One tryptophan gives this site its character. It sits on a strand of the target, a broad aromatic surface in a patch that otherwise mixes small aliphatic side chains, two histidines and a few acids. The target is the biotin attachment protein from Comamonadaceae, and the sequence here may be only one domain of it. The questions below ask how single swaps in an antibody Fv change its fit to this site. Everything here, structures and outcomes alike, is computed; nothing was measured at the bench.

Target: MNITLPDAAWEGVEASVEALVDRWLVQEGDTVRQCQPLATVVLVKASQDIEAPMNGRVTHILVTAGHTFHRGQPIATLERLP

Starting design: VH: QVQLVQSGAEVRKPGASVKVSCKASGDSFSYQRLSWVRQAPGQGLEWMGGIVIGPDYTNYAQAFQGRVTITANESTSTAYMELSSLRSEDTAIYYCAREDKKIQFGGYWGAGTLVTVSS VL: DIQMTQSPSTLSASIGDRVTITCRASEGVGRYLAWYQQKPGKAPKLLIYKASSLQSGAPSRFSGSGSGTDFTLTISSLQPDDFATYYCQQYWSTTLTFGGGTKLEIK

Here is the predicted structure of the unmutated complex.
């Protein structure tokens, strides 16, 4: 499953604008619970968390801290766990 | 093709400041991370700090906190590093390095700027 | 800041030798580690990123391995062109620290 900054966060934001990963709160291989914060991101000077949509394991981090990403771009992958 | 062109060599006295520039060409300057790395004679590489251009998000190595300021001008595609309160041990080659966003790490380096601090 | 410890600081080897250089991080950096080659008077050149990915144009005799805190750069058969100083750098955090370097000298 791809982890993204949800579309709702991008409402009213120009298509060319990118968000910044400020910090990862987890590493590859970590087990996480639904709603657990995974990363802090900044979009248009506003900070927010990206949370796990389900219980799972973080398999890959695709955008590391200090890098930007566009709307719809996956920043991590999560493997579903019971 | 991305190129980074740095300003020329500088000579300063102890206690002064120096500002080195790095002009990028070849692709988009915005939303890229650009770092400053120095190397004193016979010594290793030392990361000083960086900027994410656009939001202008800066981070500095603890050793340079309070002495280094990194800025960028998007309209001229130029980044700057200013180092204050210079000492003789600040004599070094100062490199700018820009990341390839595809691999999220450095692939583009300037040729370096020699800064000499002497009495 | 994450401290990066490289060893050895100097390594002497003969052409054709298998060469191994190590790098240790003071805390886990996942696989976000790069290796650079630097020759005298030149800017560093990226060889390996994300611990084991070979940069375009780098010779295939270079390989990288490791994750977390312990990393290795290997040259499978040393060539005269490999005479240089090698640096590791972590890029997990936003403070991108380098190792102290390994000078590779020919016997």
């Amino acid at each position: 499953m791809n982890i993204t900054l949800p579309d709702a966060a991008w409402e009213g934001v120009e298509a060319s604008v990118e968000a910044l990963v400020d910090r990862w709160l987890v590493q590859e291989g970590d087990t996480v619970r639904q709603c657990q914060p995974l990363a802090t991101v900044v979009l248009v000077k506003a900070s927010q968390d990206i949370e796990a949509p389900m219980n799972g394991r973080v398999t890959h981090i695709l955008v590391t801290a200090g890098h930007t990403f566009h709307r719809g771009q996956p920043i991590a992958t999560l493997e579903r766990l019971p | 093709q991305v190129q980074l062109v740095q300003s020329g060599a500088e000579v300063r006295k102890p206690g002064a400041s120096v500002k080195v520039s790095c002009k990028a060409s070849g692709d988009s300057f915005s939303y890229q991370r650009l770092s400053w790395v120095r190397q004193a004679p016979g010594q290793g590489l030392e990361w000083m700090g960086g900027i994410v251009i656009g939001p202008d998000y800066t981070n500095y190595a603890q050793a340079f906190q309070g002495r280094v300021t990194i800025t960028a001008n998007e309209s001229t595609s130029t980044a700057y590093m200013e180092l204050s309160s210079l000492r003789s041990e600040d004599t070094a080659i100062y490199y700018c390095a820009r990341e390839d966003k595809k691999i999220q790490f450095g692939g583009y380096w300037g040729a370096g700027t020699l800064v000499t601090v002497s009495s | 800041d994450i401290q990066m410890t490289q060893s050895p600081s100097t390594l002497s080897a003969s052409i054709g030798d298998r060469v191994t250089i190590t790098c240790r991080a003071s805390e886990g950096v996942g696989r976000y580690l790069a290796w650079y080659q630097q020759k005298p008077g030149k800017a560093p050149k990226l060889l390996i990123y994300k611990a084991s990915s070979l940069q375009s144009g780098a010779p295939s005799r270079f390989s990288g391995s490791g994750s977390g805190t312990d990393f290795t750069l290997t040259i499978s058969s040393l060539q005269p062109d490999d005479f240089a100083t090698y640096y590791c750098q972590q890029y997990w955090s936003t403070t991108l620290t380098f190792g102290g370097g390994t000078k590779l000298e020919i016997k």

The tryptophan is target W24. Around it lie L20, D22, H60, I61, G66, H67 and T68 on strands, with E18, Q27, E28 and T64 among the loop residues. In the starting model, VH covers the side with E18, L20 and T68, VL covers the side with W24, Q27 and E28, and both chains approach the stretch from I61 to H67. Antibody residues are numbered sequentially along each chain. Each variant carries one swap, made on the best design so far.

Indicate whether VL Y32W, in CDR-L1, raises, lowers, or preserves predicted binding to the target.

Prediction: Raises it. The variant becomes the best design so far, and W32 is carried forward. The old tyrosine hydrogen-bonds to target E28 and to the backbone of I61, and it also packs against I61 and T64. The tryptophan gives up both hydrogen bonds but lies against E28, I61 and T64. A likely reason is that the larger aromatic surface more than repays the lost polar contacts.

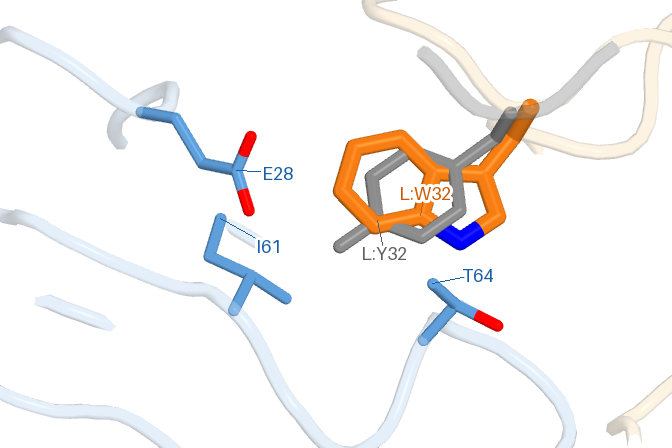
VL Y32W beside target E28, I61 and T64, with the old side chain gray, the new one orange and the target's residues blue. Here and below, any dashes link polar atoms that lie close in one sampled model; the text goes by what most predictions agree on, which may be fewer bonds.

Does the VH E99I variant, in CDR-H3, show enhanced predicted affinity over the best design so far?

Prediction: No, diminished, and by a large margin. E99 hydrogen-bonds to target H67. I99 still rests against that histidine but cannot form the bond, and nearby VH Q104 also loses its side-chain bond to the backbone of T64. The probable cause is that a greasy side chain cannot replace a charged, polar partner for H67. E99 stays.

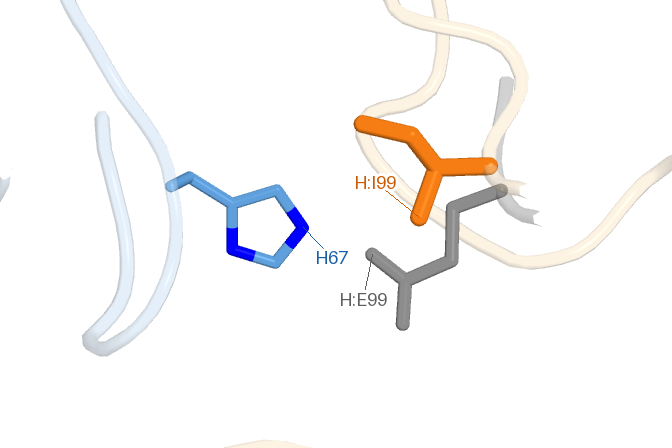
VH E99I beside target H67.

Say what VH Y31H, in CDR-H1, does to the predicted interaction with the target.

Prediction: It loosens the interaction. Both side chains pack on target E18 and T68, so the listed contacts do not account for the drop. Histidine is a smaller ring than tyrosine and has no hydroxyl, and either difference might matter. Y31 stays.

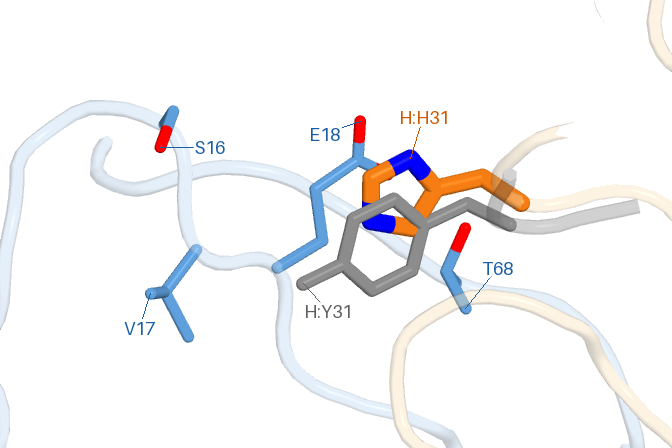
VH Y31H beside target S16, V17, E18 and T68.

Would VH K101V, in CDR-H3, strengthen how the binder is predicted to grip the target?

Prediction: No, it weakens the grip. K101 forms a salt bridge with target E18 and a hydrogen bond to T68, while V101 has no lasting contact with the target. Q104 also loses its side-chain bonds to the backbone of L62 and T64, along with its packing on H67. The simplest inference is that E18 wants a positive charge, which valine lacks. K101 stays.

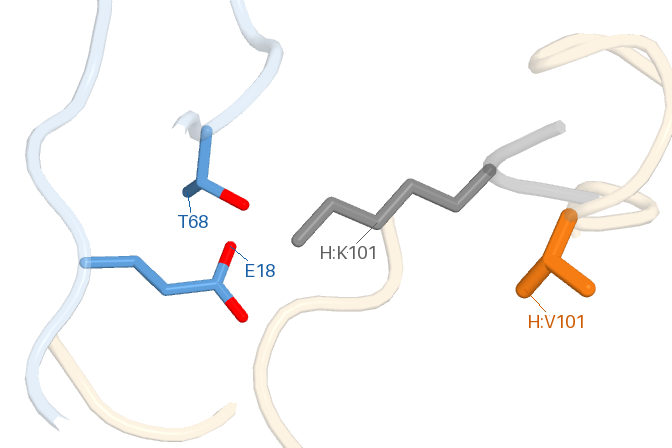
VH K101V beside target E18 and T68.

Would you kindly tell me whether the VH Y31S variant is a predicted gain or loss for binding, in your view?

Prediction: Seemingly a loss. Where Y31 packs on target E18 and T68, the short serine only grazes them, and Q104 lets go of the T64 backbone. Serine keeps a hydroxyl but has no ring, so the missing bulk is the likelier problem. Y31 stays.

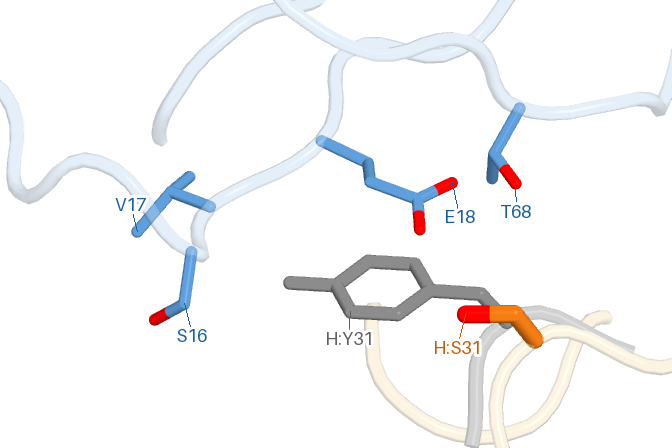
VH Y31S beside target S16, V17, E18 and T68.

Does the VL G30L variant, in CDR-L1, represent an improvement in predicted binding to the target?

Prediction: No, a regression. G30 makes only slight contact with target Q27. L30 packs on E28, and VL W92 gains T64, but the neighbors pay for it: VL G28 loses its backbone hydrogen bond to Q27, W32 comes away from I61, and W92 comes away from Q27. Adding bulk here seems to cost more around it than it earns. G30 stays.

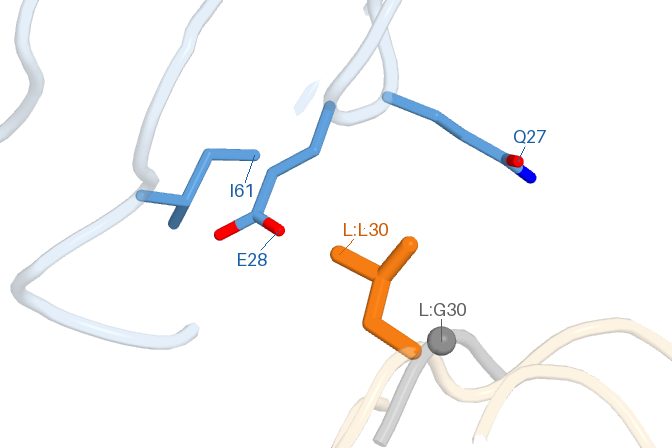
VL G30L beside target Q27, E28 and I61.

Indicate whether VH Y31G raises, lowers, or preserves predicted binding to the target.

Prediction: Lowers it, by a large margin. Glycine has no side chain to offer, and position 31 loses its steady contact with target E18 and T68 altogether. This fits the idea that the site needs something substantial here. Y31 stays.

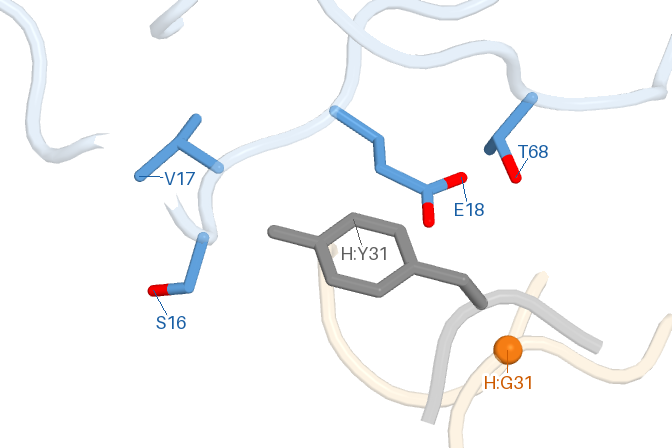
VH Y31G beside target S16, V17, E18 and T68.

Does the VH Y31D variant show enhanced predicted affinity over the best design so far?

Prediction: No, diminished, and once more the drop is large. D31 still packs on target T68, but its negative charge now lies close to the negative charge of E18. Repulsion between like charges is the likely reason, on top of the lost ring. Y31 stays.

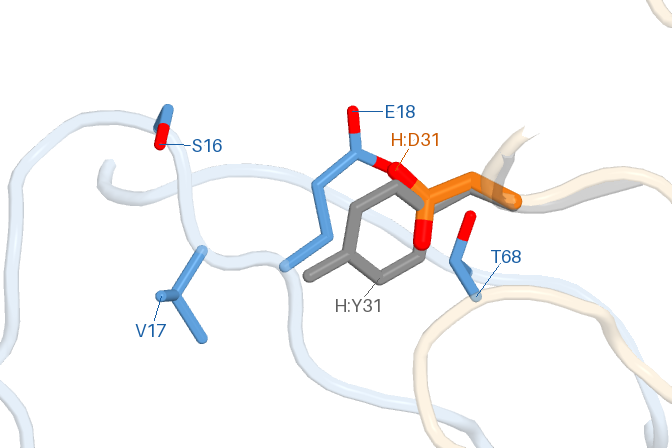
VH Y31D beside target S16, V17, E18 and T68.

Say what VL G30Y does to the predicted interaction with the target.

Prediction: It loosens the interaction. Y30 looks productive on its own, since it both hydrogen-bonds to target Q27 and packs on it. Yet the backbone bond from G28 to Q27 disappears, and so does W92's packing on Q27. The new side chain apparently displaces contacts that were already serving the same residue. G30 stays.

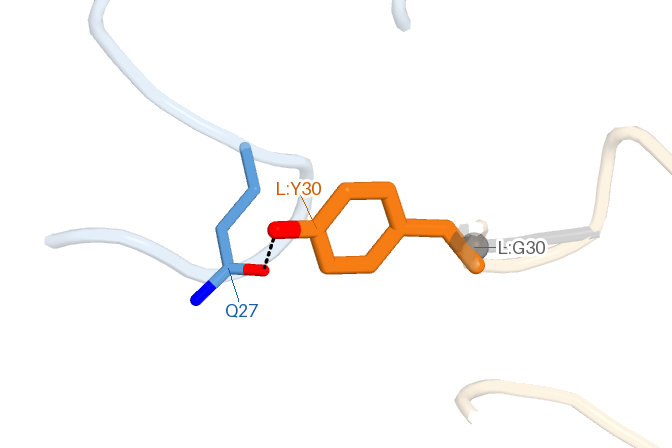
VL G30Y beside target Q27.

Would VH Y31F strengthen how the binder is predicted to grip the target?

Prediction: No, it weakens the grip. This one is a puzzle: F31 packs on target V17, E18 and T68, and its backbone hydrogen-bonds to T68, so the contacts look at least as good as before. The swap removes only the hydroxyl, which hints that this polar group helps, though no listed contact shows how. Y31 stays.

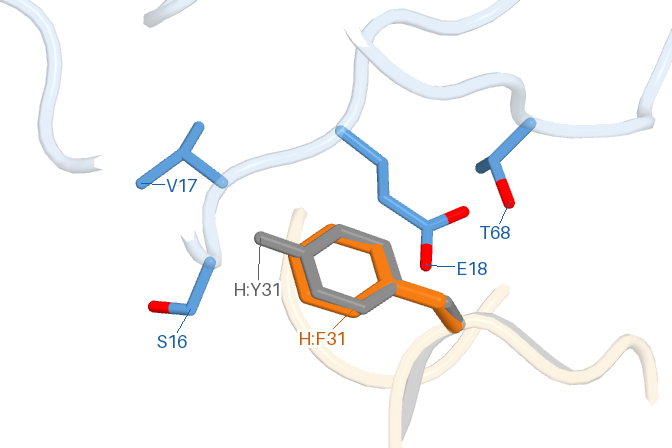
VH Y31F beside target S16, V17, E18 and T68.

Would you kindly tell me whether the VH T58I variant, in CDR-H2, is a predicted gain or loss for binding, in your view?

Prediction: Seemingly a gain. The variant becomes the best design so far, and I58 is carried forward together with VL W32. Neither the threonine nor the isoleucine holds a steady contact with the target, so the contacts leave the improvement unexplained.

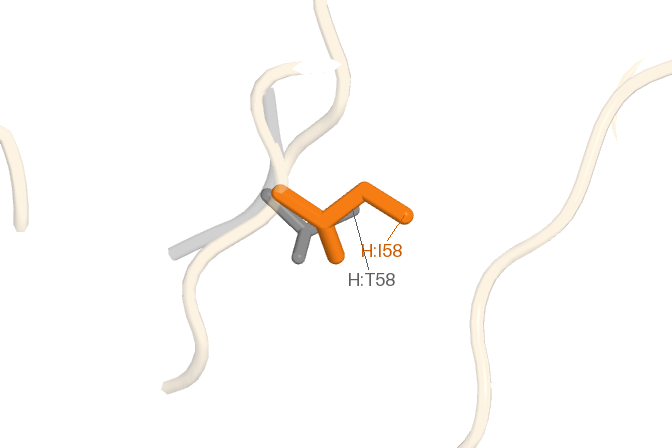
VH T58I, with no target residue close enough to be drawn.

Does the VH P55F variant, in CDR-H2, represent an improvement in predicted binding to the target?

Prediction: No; binding is neither better nor worse. P55 packs on target L20, whereas F55 reaches A19, L20, V42 and T68. Against that, the backbone hydrogen bond from VH Y31 to T68 is lost, which may offset the wider packing. P55 stays.

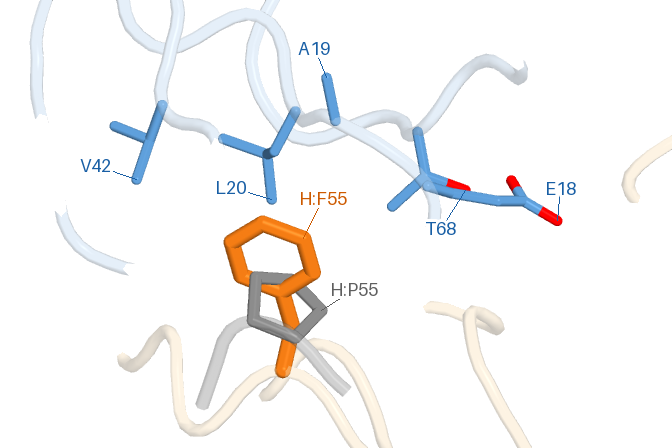
VH P55F beside target E18, A19, L20, V42 and T68.

Indicate whether VL W92L, in CDR-L3, raises, lowers, or preserves predicted binding to the target.

Prediction: Lowers it, by a large margin. W92 packs on target W24, Q27 and I61; L92 abandons all three and only brushes A65. Leucine is greasy too, so the likely shortfall is the size and aromatic surface needed to cover W24 and its neighbors. W92 stays.

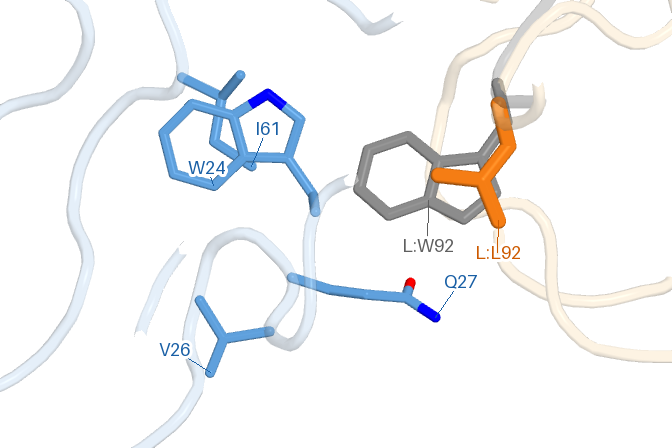
VL W92L beside target W24, V26, Q27 and I61.

Does the VH Y57H variant, in CDR-H2, show enhanced predicted affinity over the best design so far?

Prediction: No, comparable. Y57 packs on target L20 and D22 and hydrogen-bonds to D22. H57 keeps the packing on L20 and the bond to D22, losing only its packing on the aspartate, so little changes at the interface. Y57 stays.

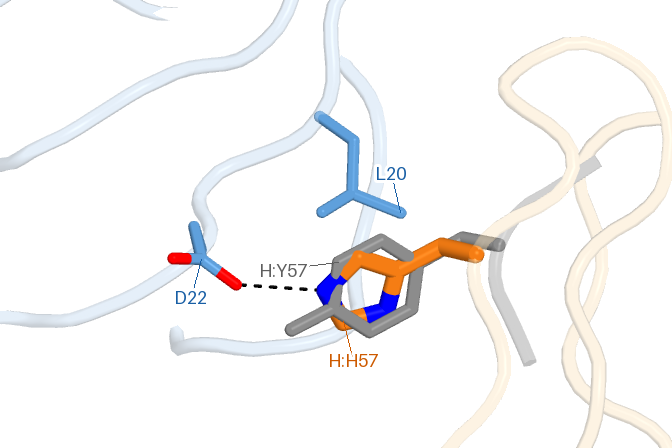
VH Y57H beside target L20 and D22.

Say what VH Y57A does to the predicted interaction with the target.

Prediction: Nothing notable; the interaction holds. That is striking, because A57 loses the hydrogen bond to target D22 and scarcely meets L20. VH V52 also comes off L20, and Q104 loses its bond to the T64 backbone, while VL W92 gains packing on T64. The side chain at 57 appears to contribute little to the predicted ranking. Y57 stays.

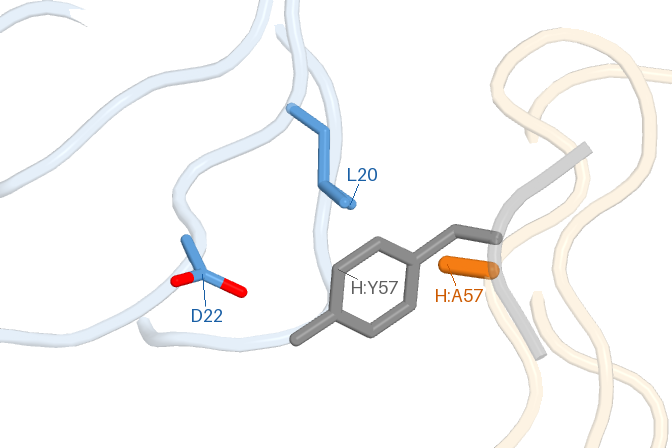
VH Y57A beside target L20 and D22.

Would VL Y91W, in CDR-L3, strengthen how the binder is predicted to grip the target?

Prediction: No, binding stays roughly where it was. Y91 has no steady target contact, while W91 packs on target H67 and VL W32 adds L62. In exchange, VH E99 no longer packs on H67, and Q104 drops its bond to the T64 backbone. The gains and losses may simply cancel. Y91 stays.

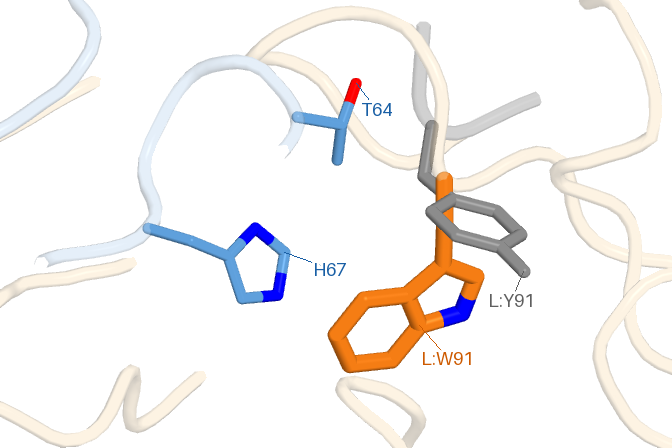
VL Y91W beside target T64 and H67.

Would you kindly tell me whether the VL R31Y variant, in CDR-L1, is a predicted gain or loss for binding, in your view?

Prediction: Seemingly neither; a wash. R31 forms a salt bridge with target E28, and Y31 barely meets that residue. Opposite charges should attract, yet losing the pair costs nothing visible here, so this salt bridge appears to be worth little in the prediction. R31 stays.

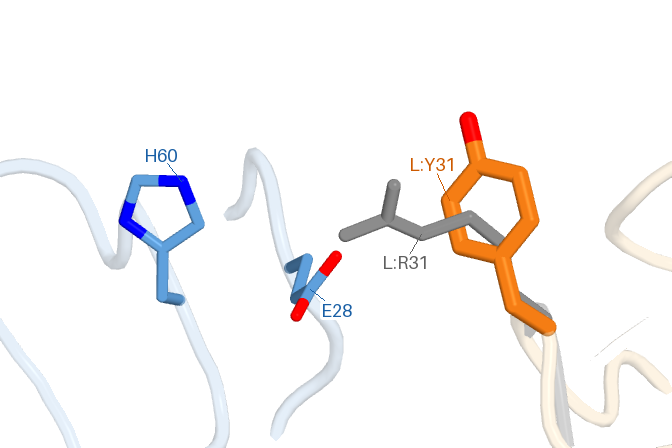
VL R31Y beside target E28 and H60.

Does the VH I53P variant, in CDR-H2, represent an improvement in predicted binding to the target?

Prediction: Yes, an improvement. The variant becomes the best design so far, and P53 is carried forward. Neither side chain has a steady target contact, so the interface does not say why. Proline is more rigid than isoleucine and might steady the loop, but that is a guess.

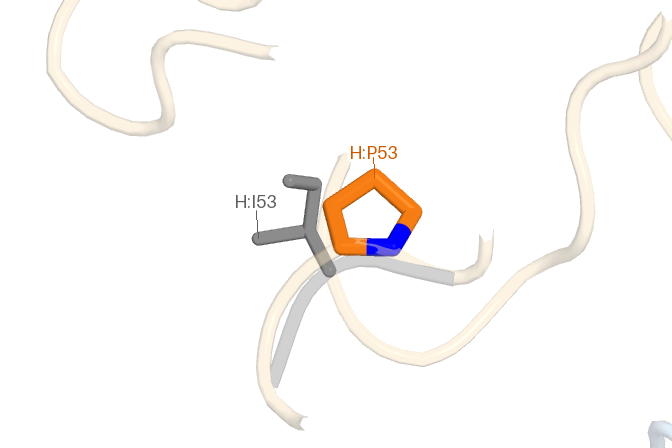
VH I53P, with no target residue close enough to be drawn.

The best design overall therefore combines VL Y32W, VH T58I and VH I53P, and it is predicted to bind far better than the starting design.

Final design: VH: QVQLVQSGAEVRKPGASVKVSCKASGDSFSYQRLSWVRQAPGQGLEWMGGIVPGPDYINYAQAFQGRVTITANESTSTAYMELSSLRSEDTAIYYCAREDKKIQFGGYWGAGTLVTVSS VL: DIQMTQSPSTLSASIGDRVTITCRASEGVGRWLAWYQQKPGKAPKLLIYKASSLQSGAPSRFSGSGSGTDFTLTISSLQPDDFATYYCQQYWSTTLTFGGGTKLEIK

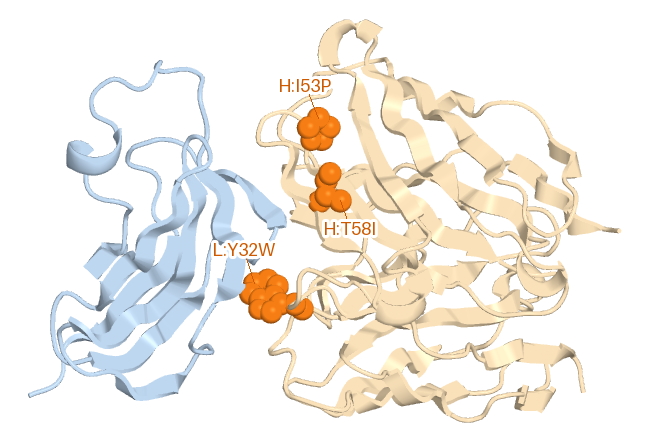
The whole final complex, with the target pale blue, the binder pale orange, and the side chains that differ from the start shown as orange spheres.

What does this target want from a binder? The predictions favor a large aromatic side chain at VL 92, covering W24, Q27 and I61; leucine is a poor stand-in. They favor tryptophan over tyrosine at VL 32, against I61 and T64. At VH 31 they favor tyrosine itself: histidine, serine and phenylalanine all fall short, and glycine and aspartate fall furthest. In CDR-H3, they favor a polar, acidic partner for H67 at VH 99 and a positive charge facing E18 at VH 101, though each was tested with only one replacement, and Q104 lost contacts both times.

Some positions are forgiving. VH 57 tolerates histidine or alanine, and VH 55, VL 91 and VL 31 each accept the one swap tried. The gains at VH 58 and VH 53 come without direct contact, so they are worth keeping but hard to generalize from.

What to avoid is a negative charge near E18, a greasy replacement for the polar residues of CDR-H3, and bulk at VL G30, where both larger side chains disturb their neighbors. Above all, avoid counting contacts as proof: phenylalanine at VH 31 and VH 55 keeps or widens the packing, and neither swap improves the prediction.